Researcher: A methionine stands out in a loop at this site on the target, a TIGR01244 family phosphatase from Parahaliea mediterranea. The binder is a nanobody, numbered sequentially along its chain.

The target sequence is: MNIVELAPGVGASEQIDPRDMPAIAAAGYKVVLNNRPDGEVPGQPGSAEIAAAAAAHGLEYRYLPVTAMNFPGAALADVAAAFDGDGPVLAYCRSGTRSTNLWVVSRPAGERADARERARQLGYDLSMADRLLAGH

The starting nanobody is: QVQLQESGGGLVQAGGSLRLSCKASGIIFSLYLVTWYRQAPGKERELVALIYPDGSTKTVDSVKGRFTISRDNVQNTVYLEMNNLKPEDTAVYYCNAIDEYDFRSYWGQGTQVTVSS

In silico complex, binder last:
Amino acid sequence: MNIVELAPGVGASEQIDPRDMPAIAAAGYKVVLNNRPDGEVPGQPGSAEIAAAAAAHGLEYRYLPVTAMNFPGAALADVAAAFDGDGPVLAYCRSGTRSTNLWVVSRPAGERADARERARQLGYDLSMADRLLAGH
Amino acid sequence: QVQLQESGGGLVQAGGSLRLSCKASGIIFSLYLVTWYRQAPGKERELVALIYPDGSTKTVDSVKGRFTISRDNVQNTVYLEMNNLKPEDTAVYYCNAIDEYDFRSYWGQGTQVTVSS
């Protein structure tokens, strides 16, 4: 499990396993944000399974699944609330890319350029965020 | 290796029609969000129309009723049918594809459309 720090208190990662929860908690995260829809691949840990593991380790769990079909998948205010709630958030999807695009578009308008550049420097493809922010 | 190849651009008189094609190799378009963009001289690139993996489409208001996006899954090709063309439609038209899940994106090199009055 590789966690990429997007900002203080905001991490992005690839798919996690329920057995990663002790390490996620030890890293100081308080919230697990799942951006990956259930059933993308056989053997994928489901939302209910991850939620139970998070609860067992005192972590809050949030489920905001997204694909290109429905990006950003919720009102931007709700996406922002998922990232900006109490305590550090670890967001994940398949590779971290969807989670990172969601983080960028959810930033306040005055902060989006810096967030976008941060994510670009970290190596993420931001085409979906760019499309949404251009009014599409 | 992934390639998107636009074709079908050219010079046309106002009121005329063109059909743009974007043919893909290295990806299967029915698994991608495919978008036509255009960029006029001195302007920013703007979205024109898009087609989702499930086949549903969207078209921007400025070309609605005149432009239609479609996909041929056998030919792995996305089209932009442009009717009743106007001088303000003059631009380089680009095809873009975004992976539904990993958001990996690809661009074609563009095809010029010039509409004379």

How do they meet?

Modeller: All structures and outcomes here are computed predictions, with no assay behind them. That methionine, the target's Met69, lies against Tyr52, Pro53 and Asp54 of the binder's CDR2. CDR3 spans the neighbouring Thr67 and Ala68 and reaches the target's Arg94, Arg98 and Asp125. Binder Leu33 rests on the target's Ala68, Met128 and Arg131.

Researcher: What does Leu33→Gln do in CDR1?

Modeller: Predicted binding is essentially unchanged. Glutamine trades leucine's packing for hydrogen bonds to the target's Arg131 and Ala68 backbone. Binder Thr35 and Glu100 gain hydrogen bonds too, while Pro53, Ile98 and Glu100 lose some packing. Gains and losses appear to cancel, and the starting nanobody remains the working design.

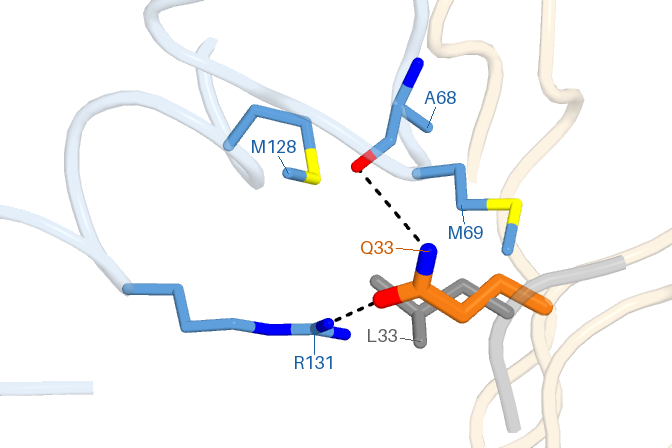
Leu33→Gln, with the old side chain in gray, the new one in orange, and target Ala68, Met69, Met128 and Arg131 in blue. These views use one predicted model apiece and draw its polar contacts as dashes; the text goes by what most predictions agree on, which may be fewer bonds.

Researcher: And Tyr101→Ser in CDR3?

Modeller: It is predicted to impair binding severely. The tyrosine lies against the target's Glu40, Thr67 and Arg98, and its backbone hydrogen-bonds to Arg98. With serine, no reliable binding arrangement emerges. A small hydroxyl side chain presumably cannot cover the surface the ring does.

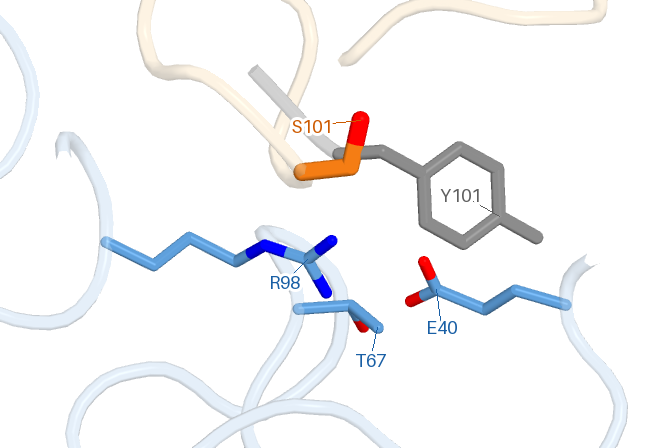
Tyr101→Ser laid onto the earlier design's pose, beside target Glu40, Thr67 and Arg98.

Researcher: What about Asp54→Glu in CDR2?

Modeller: Predicted affinity decreases sharply. Aspartate sits against the target's Met69, and the glutamate variant cannot be placed with confidence. The edit keeps the charge and adds just one carbon, so that contact hardly explains the size of the loss.

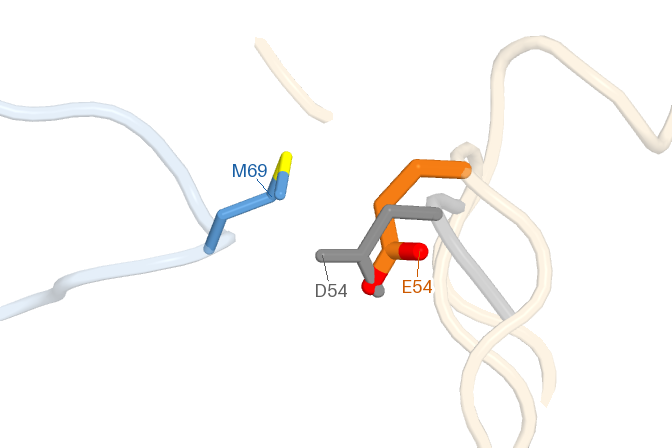
Asp54→Glu near target Met69.

Researcher: Suppose the step is Asp54→Phe instead.

Modeller: The modelled interface deteriorates, though less drastically. Phenylalanine also touches the target's Met69, and binder Thr35 picks up a hydrogen bond to target Arg131. Aromatic rings often suit methionine, so the contacts leave this result unexplained. Asp54 stays.

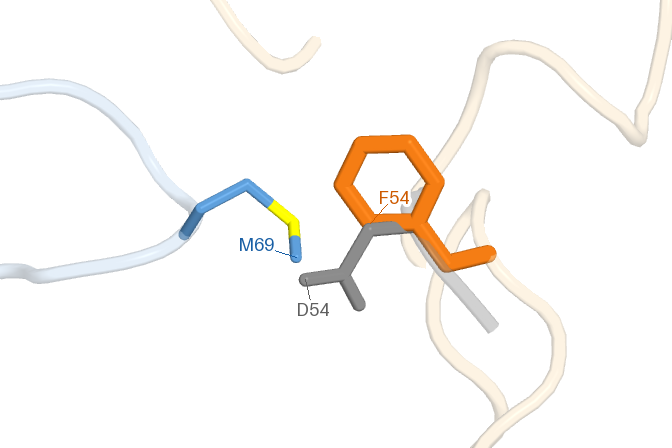
Asp54→Phe near target Met69.

Researcher: How does Leu50→Tyr fare, also in CDR2?

Modeller: It is predicted to improve binding. Leucine only grazes the target's Arg131, whereas tyrosine packs against it. The longer, flat side chain probably offers the arginine a broader surface, and aromatic rings are common partners for its positive charge. Tyr50 joins the working design.

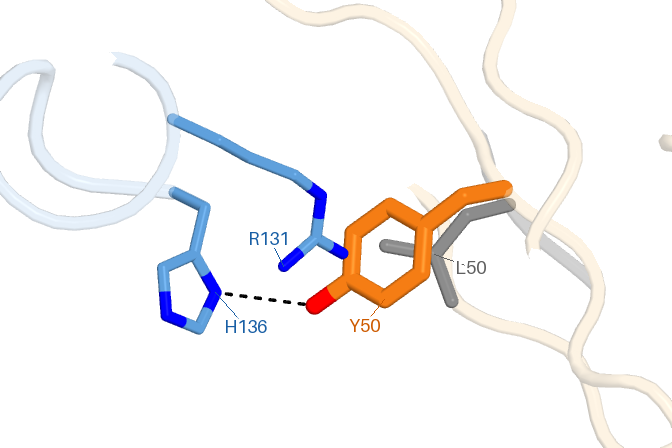
Leu50→Tyr beside target Arg131 and His136.

Researcher: With Tyr50 present, what does Leu33→Gln do?

Modeller: It is predicted to destabilize the complex substantially. Glutamine again gives up leucine's packing on the target's Ala68, Met128 and Arg131 for hydrogen bonds to Arg131 and the Ala68 backbone. Binder Val60 now touches target His136, and binder Glu100 bonds to the Met69 backbone, but Thr35 gains no bond this time. The exchange may be less favourable here, although these contacts do not account for so large a drop. Leu33 is retained.

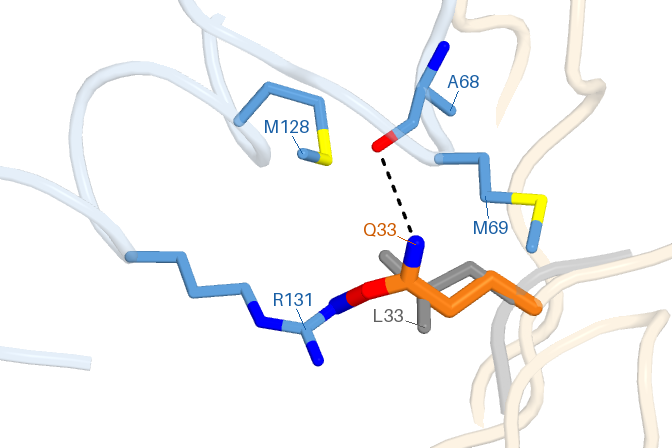
Leu33→Gln in the Tyr50 design, with target Ala68, Met69, Met128 and Arg131.

Researcher: What happens with Ser105→Arg in CDR3?

Modeller: Predicted binding is greatly reduced. Serine hydrogen-bonds to the target's Asp125 and Ser127, and its backbone also bonds to Asp125. The arginine variant has no dependable pose. Although arginine could pair with an aspartate in principle, it is probably too long for this close-range network.

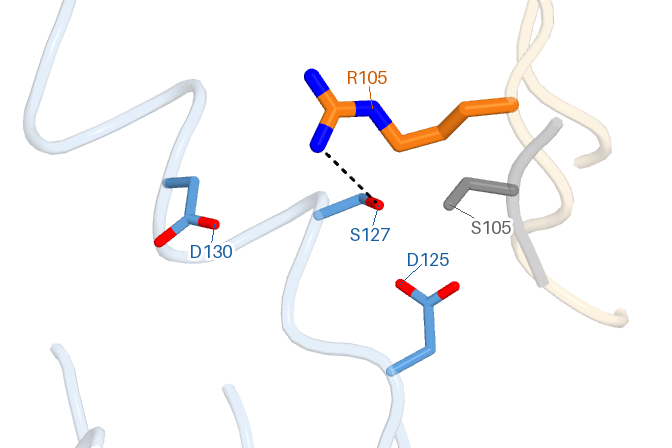
Ser105→Arg beside target Asp125, Ser127 and Asp130.

Researcher: And Tyr52→Ser in CDR2?

Modeller: That is predicted to impair binding heavily. Tyrosine rests its ring on the target's Met69, and with serine the binder's placement becomes uncertain. The methionine's nonpolar, sulfur-bearing side chain likely needs a broad surface to lie against.

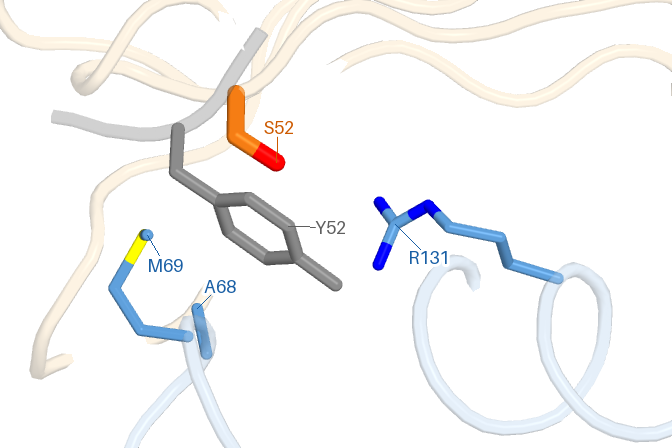
Tyr52→Ser beside target Ala68, Met69 and Arg131.

Researcher: What does Tyr101→Asp give?

Modeller: Predicted affinity decreases steeply, and no trustworthy complex forms in the model. The ring that lay on the target's Glu40, Thr67 and Arg98 is gone. A carboxylate might attract Arg98, but it would also be near the acidic Glu40. Since neutral serine fares poorly too, losing the ring is the simpler explanation.

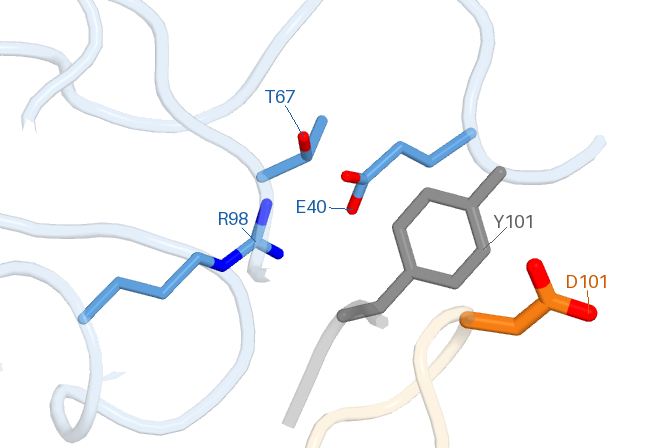
Tyr101→Asp beside target Glu40, Thr67 and Arg98.

Researcher: How about Tyr52→Arg?

Modeller: Predicted binding is reduced, though less than with serine. Arginine replaces the packing on the target's Met69 with a hydrogen bond to its backbone, and binder Ser105 loses a bond to target Asp125. A long side chain can still reach the loop, but a polar link seems a poor substitute for the ring. Tyr52 remains.

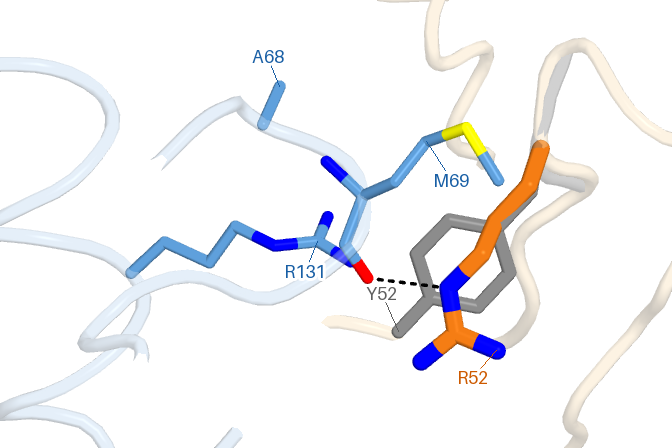
Tyr52→Arg beside target Ala68, Met69 and Arg131.

Researcher: What about its neighbour, Pro53→Ile?

Modeller: The modelled interface improves. Isoleucine only brushes the target's Met69, where proline packed against it, but binder Glu100 gains a hydrogen bond to the Met69 backbone. The benefit may be indirect: removing proline's backbone constraint could let the loops settle differently. The working design now carries Tyr50 and Ile53.

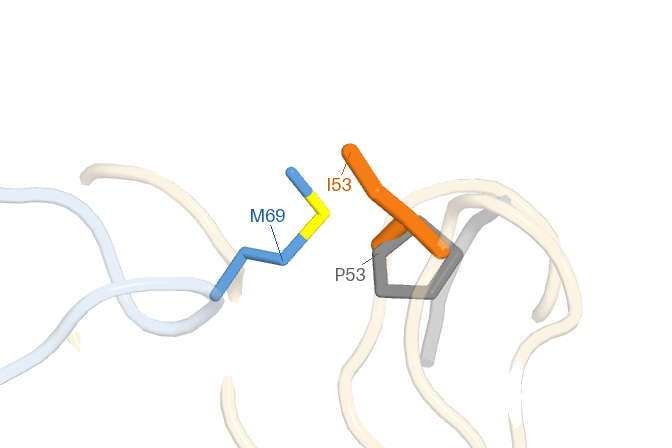
Pro53→Ile near target Met69.

Researcher: And Leu33→Gln on that background?

Modeller: Predicted affinity increases greatly. In place of leucine's purely nonpolar contacts, glutamine hydrogen-bonds to the target's Arg131 and Ala68 backbone, and this time it also keeps packing on Ala68. Binder Thr35 both bonds to and packs against Arg131, and framework Leu47 meets target Ala134.

The same edit was neutral at the start and strongly unfavourable with Tyr50 alone. Only Ile53 distinguishes this background from the latter, so it plausibly permits a fit where the amide makes its bonds without giving up all the packing. Gln33 enters the working design.

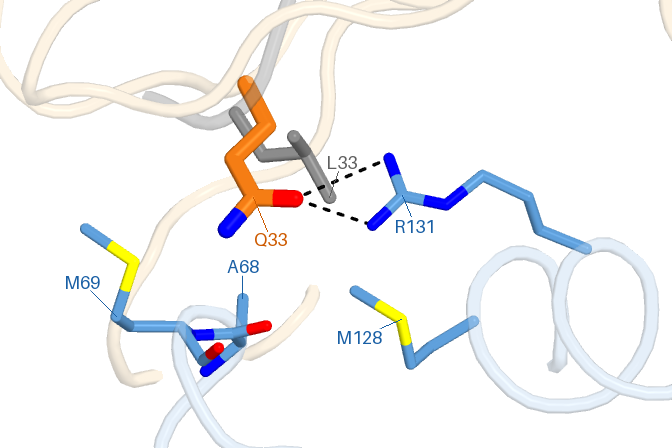
Leu33→Gln in the Tyr50/Ile53 design, with target Ala68, Met69, Met128 and Arg131.

Researcher: What does Tyr101→Glu do now?

Modeller: It is predicted to destabilize the complex severely. In the working design, tyrosine packs on the target's Glu40 and Thr67 and keeps its backbone bond to Arg98. Glutamate yields no convincing pose, so its extra reach over aspartate apparently cannot replace the ring.

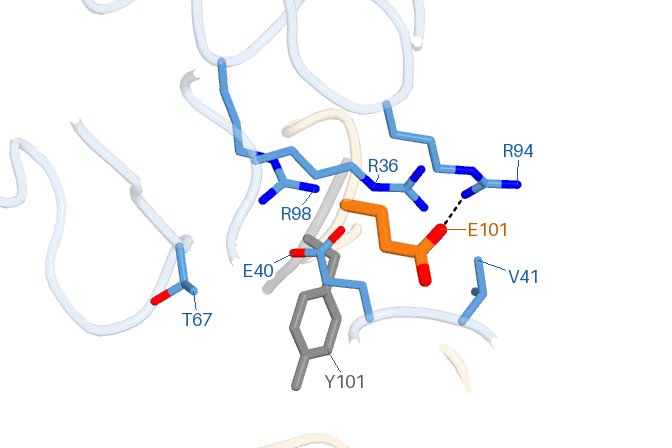
Tyr101→Glu among target Arg36, Glu40, Val41, Thr67, Arg94 and Arg98.

Researcher: And Tyr101→Thr?

Modeller: Predicted binding is again far weaker, with the binder's position unresolved. Threonine is uncharged and has a methyl group, yet it is probably too short to span the target's Glu40 and Thr67. All the replacements tried here lack tyrosine's large aromatic surface.

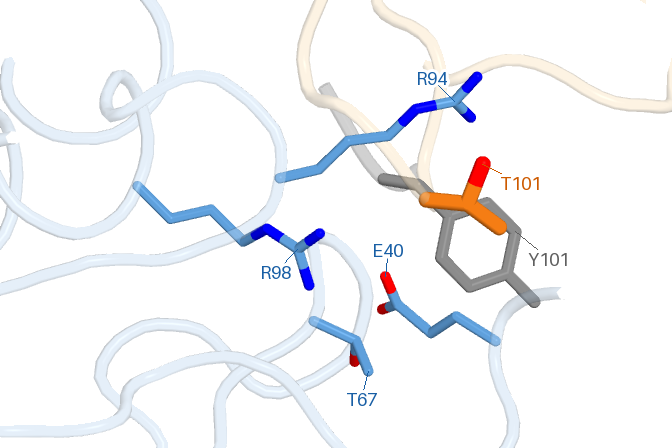
Tyr101→Thr beside target Glu40, Thr67, Arg94 and Arg98.

Researcher: What comes of Glu100→Asn in CDR3?

Modeller: The modelled interface deteriorates markedly. Glutamate hydrogen-bonds to the target's Thr67 and packs along Thr67, Ala68 and Met69. Asparagine still bonds to the backbone of Ala68 and Met69 and touches Ala68, but it loses Thr67 and the packing on Met69. Binder Thr35 also loses its bond to target Arg131. The shorter reach is a likely cause, though the charge is removed in the same edit. Glu100 is kept.

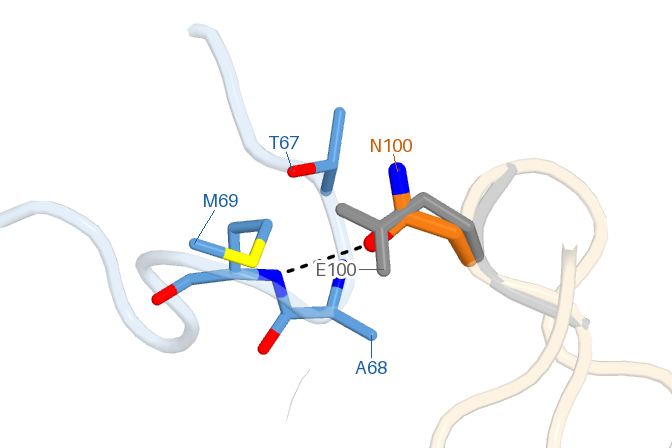
Glu100→Asn beside target Thr67, Ala68 and Met69.

Researcher: Which design is best overall?

Modeller: The one with Leu33→Gln/Leu50→Tyr/Pro53→Ile. Its predicted binding is much improved over the start, and its interface is modelled with confidence.

Its sequence is: QVQLQESGGGLVQAGGSLRLSCKASGIIFSLYQVTWYRQAPGKERELVAYIYIDGSTKTVDSVKGRFTISRDNVQNTVYLEMNNLKPEDTAVYYCNAIDEYDFRSYWGQGTQVTVSS

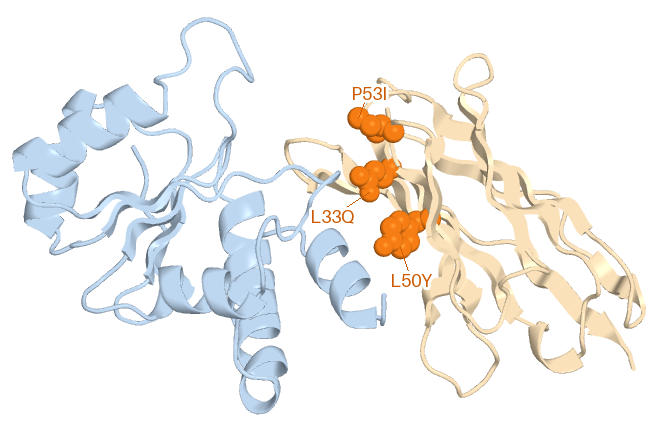
The whole final complex, with the target in pale blue, the binder in pale orange and the side chains that differ from the start as orange spheres.

Researcher: So what does this target want from a binder?

Modeller: The predictions favour a close fit along the target's Thr67–Met69 loop. In the binder, that means an aromatic ring at 52 against Met69, aspartate at 54, glutamate at 100 running along the loop, and tyrosine at 101 over Glu40 and Thr67. Target Arg131 is best met by Tyr50, Thr35 and Gln33, but the glutamine helps only in the design that also has Ile53.

A small hydroxyl side chain at binder position 105 suits the target's Asp125 and Ser127. Binder Phe103 contacts a patch including target Phe71 and Met128, Ile98 lies on Ser127 and Met128, and Asp102 forms a salt bridge with Arg94, though no step tests those three.

The predictions argue against swapping the rings at 52 and 101 for small or charged side chains, enlarging 54 or 105, or shortening 100 to asparagine. They also caution against judging an edit by its new hydrogen bonds alone, since their value appears to depend on the packing around them.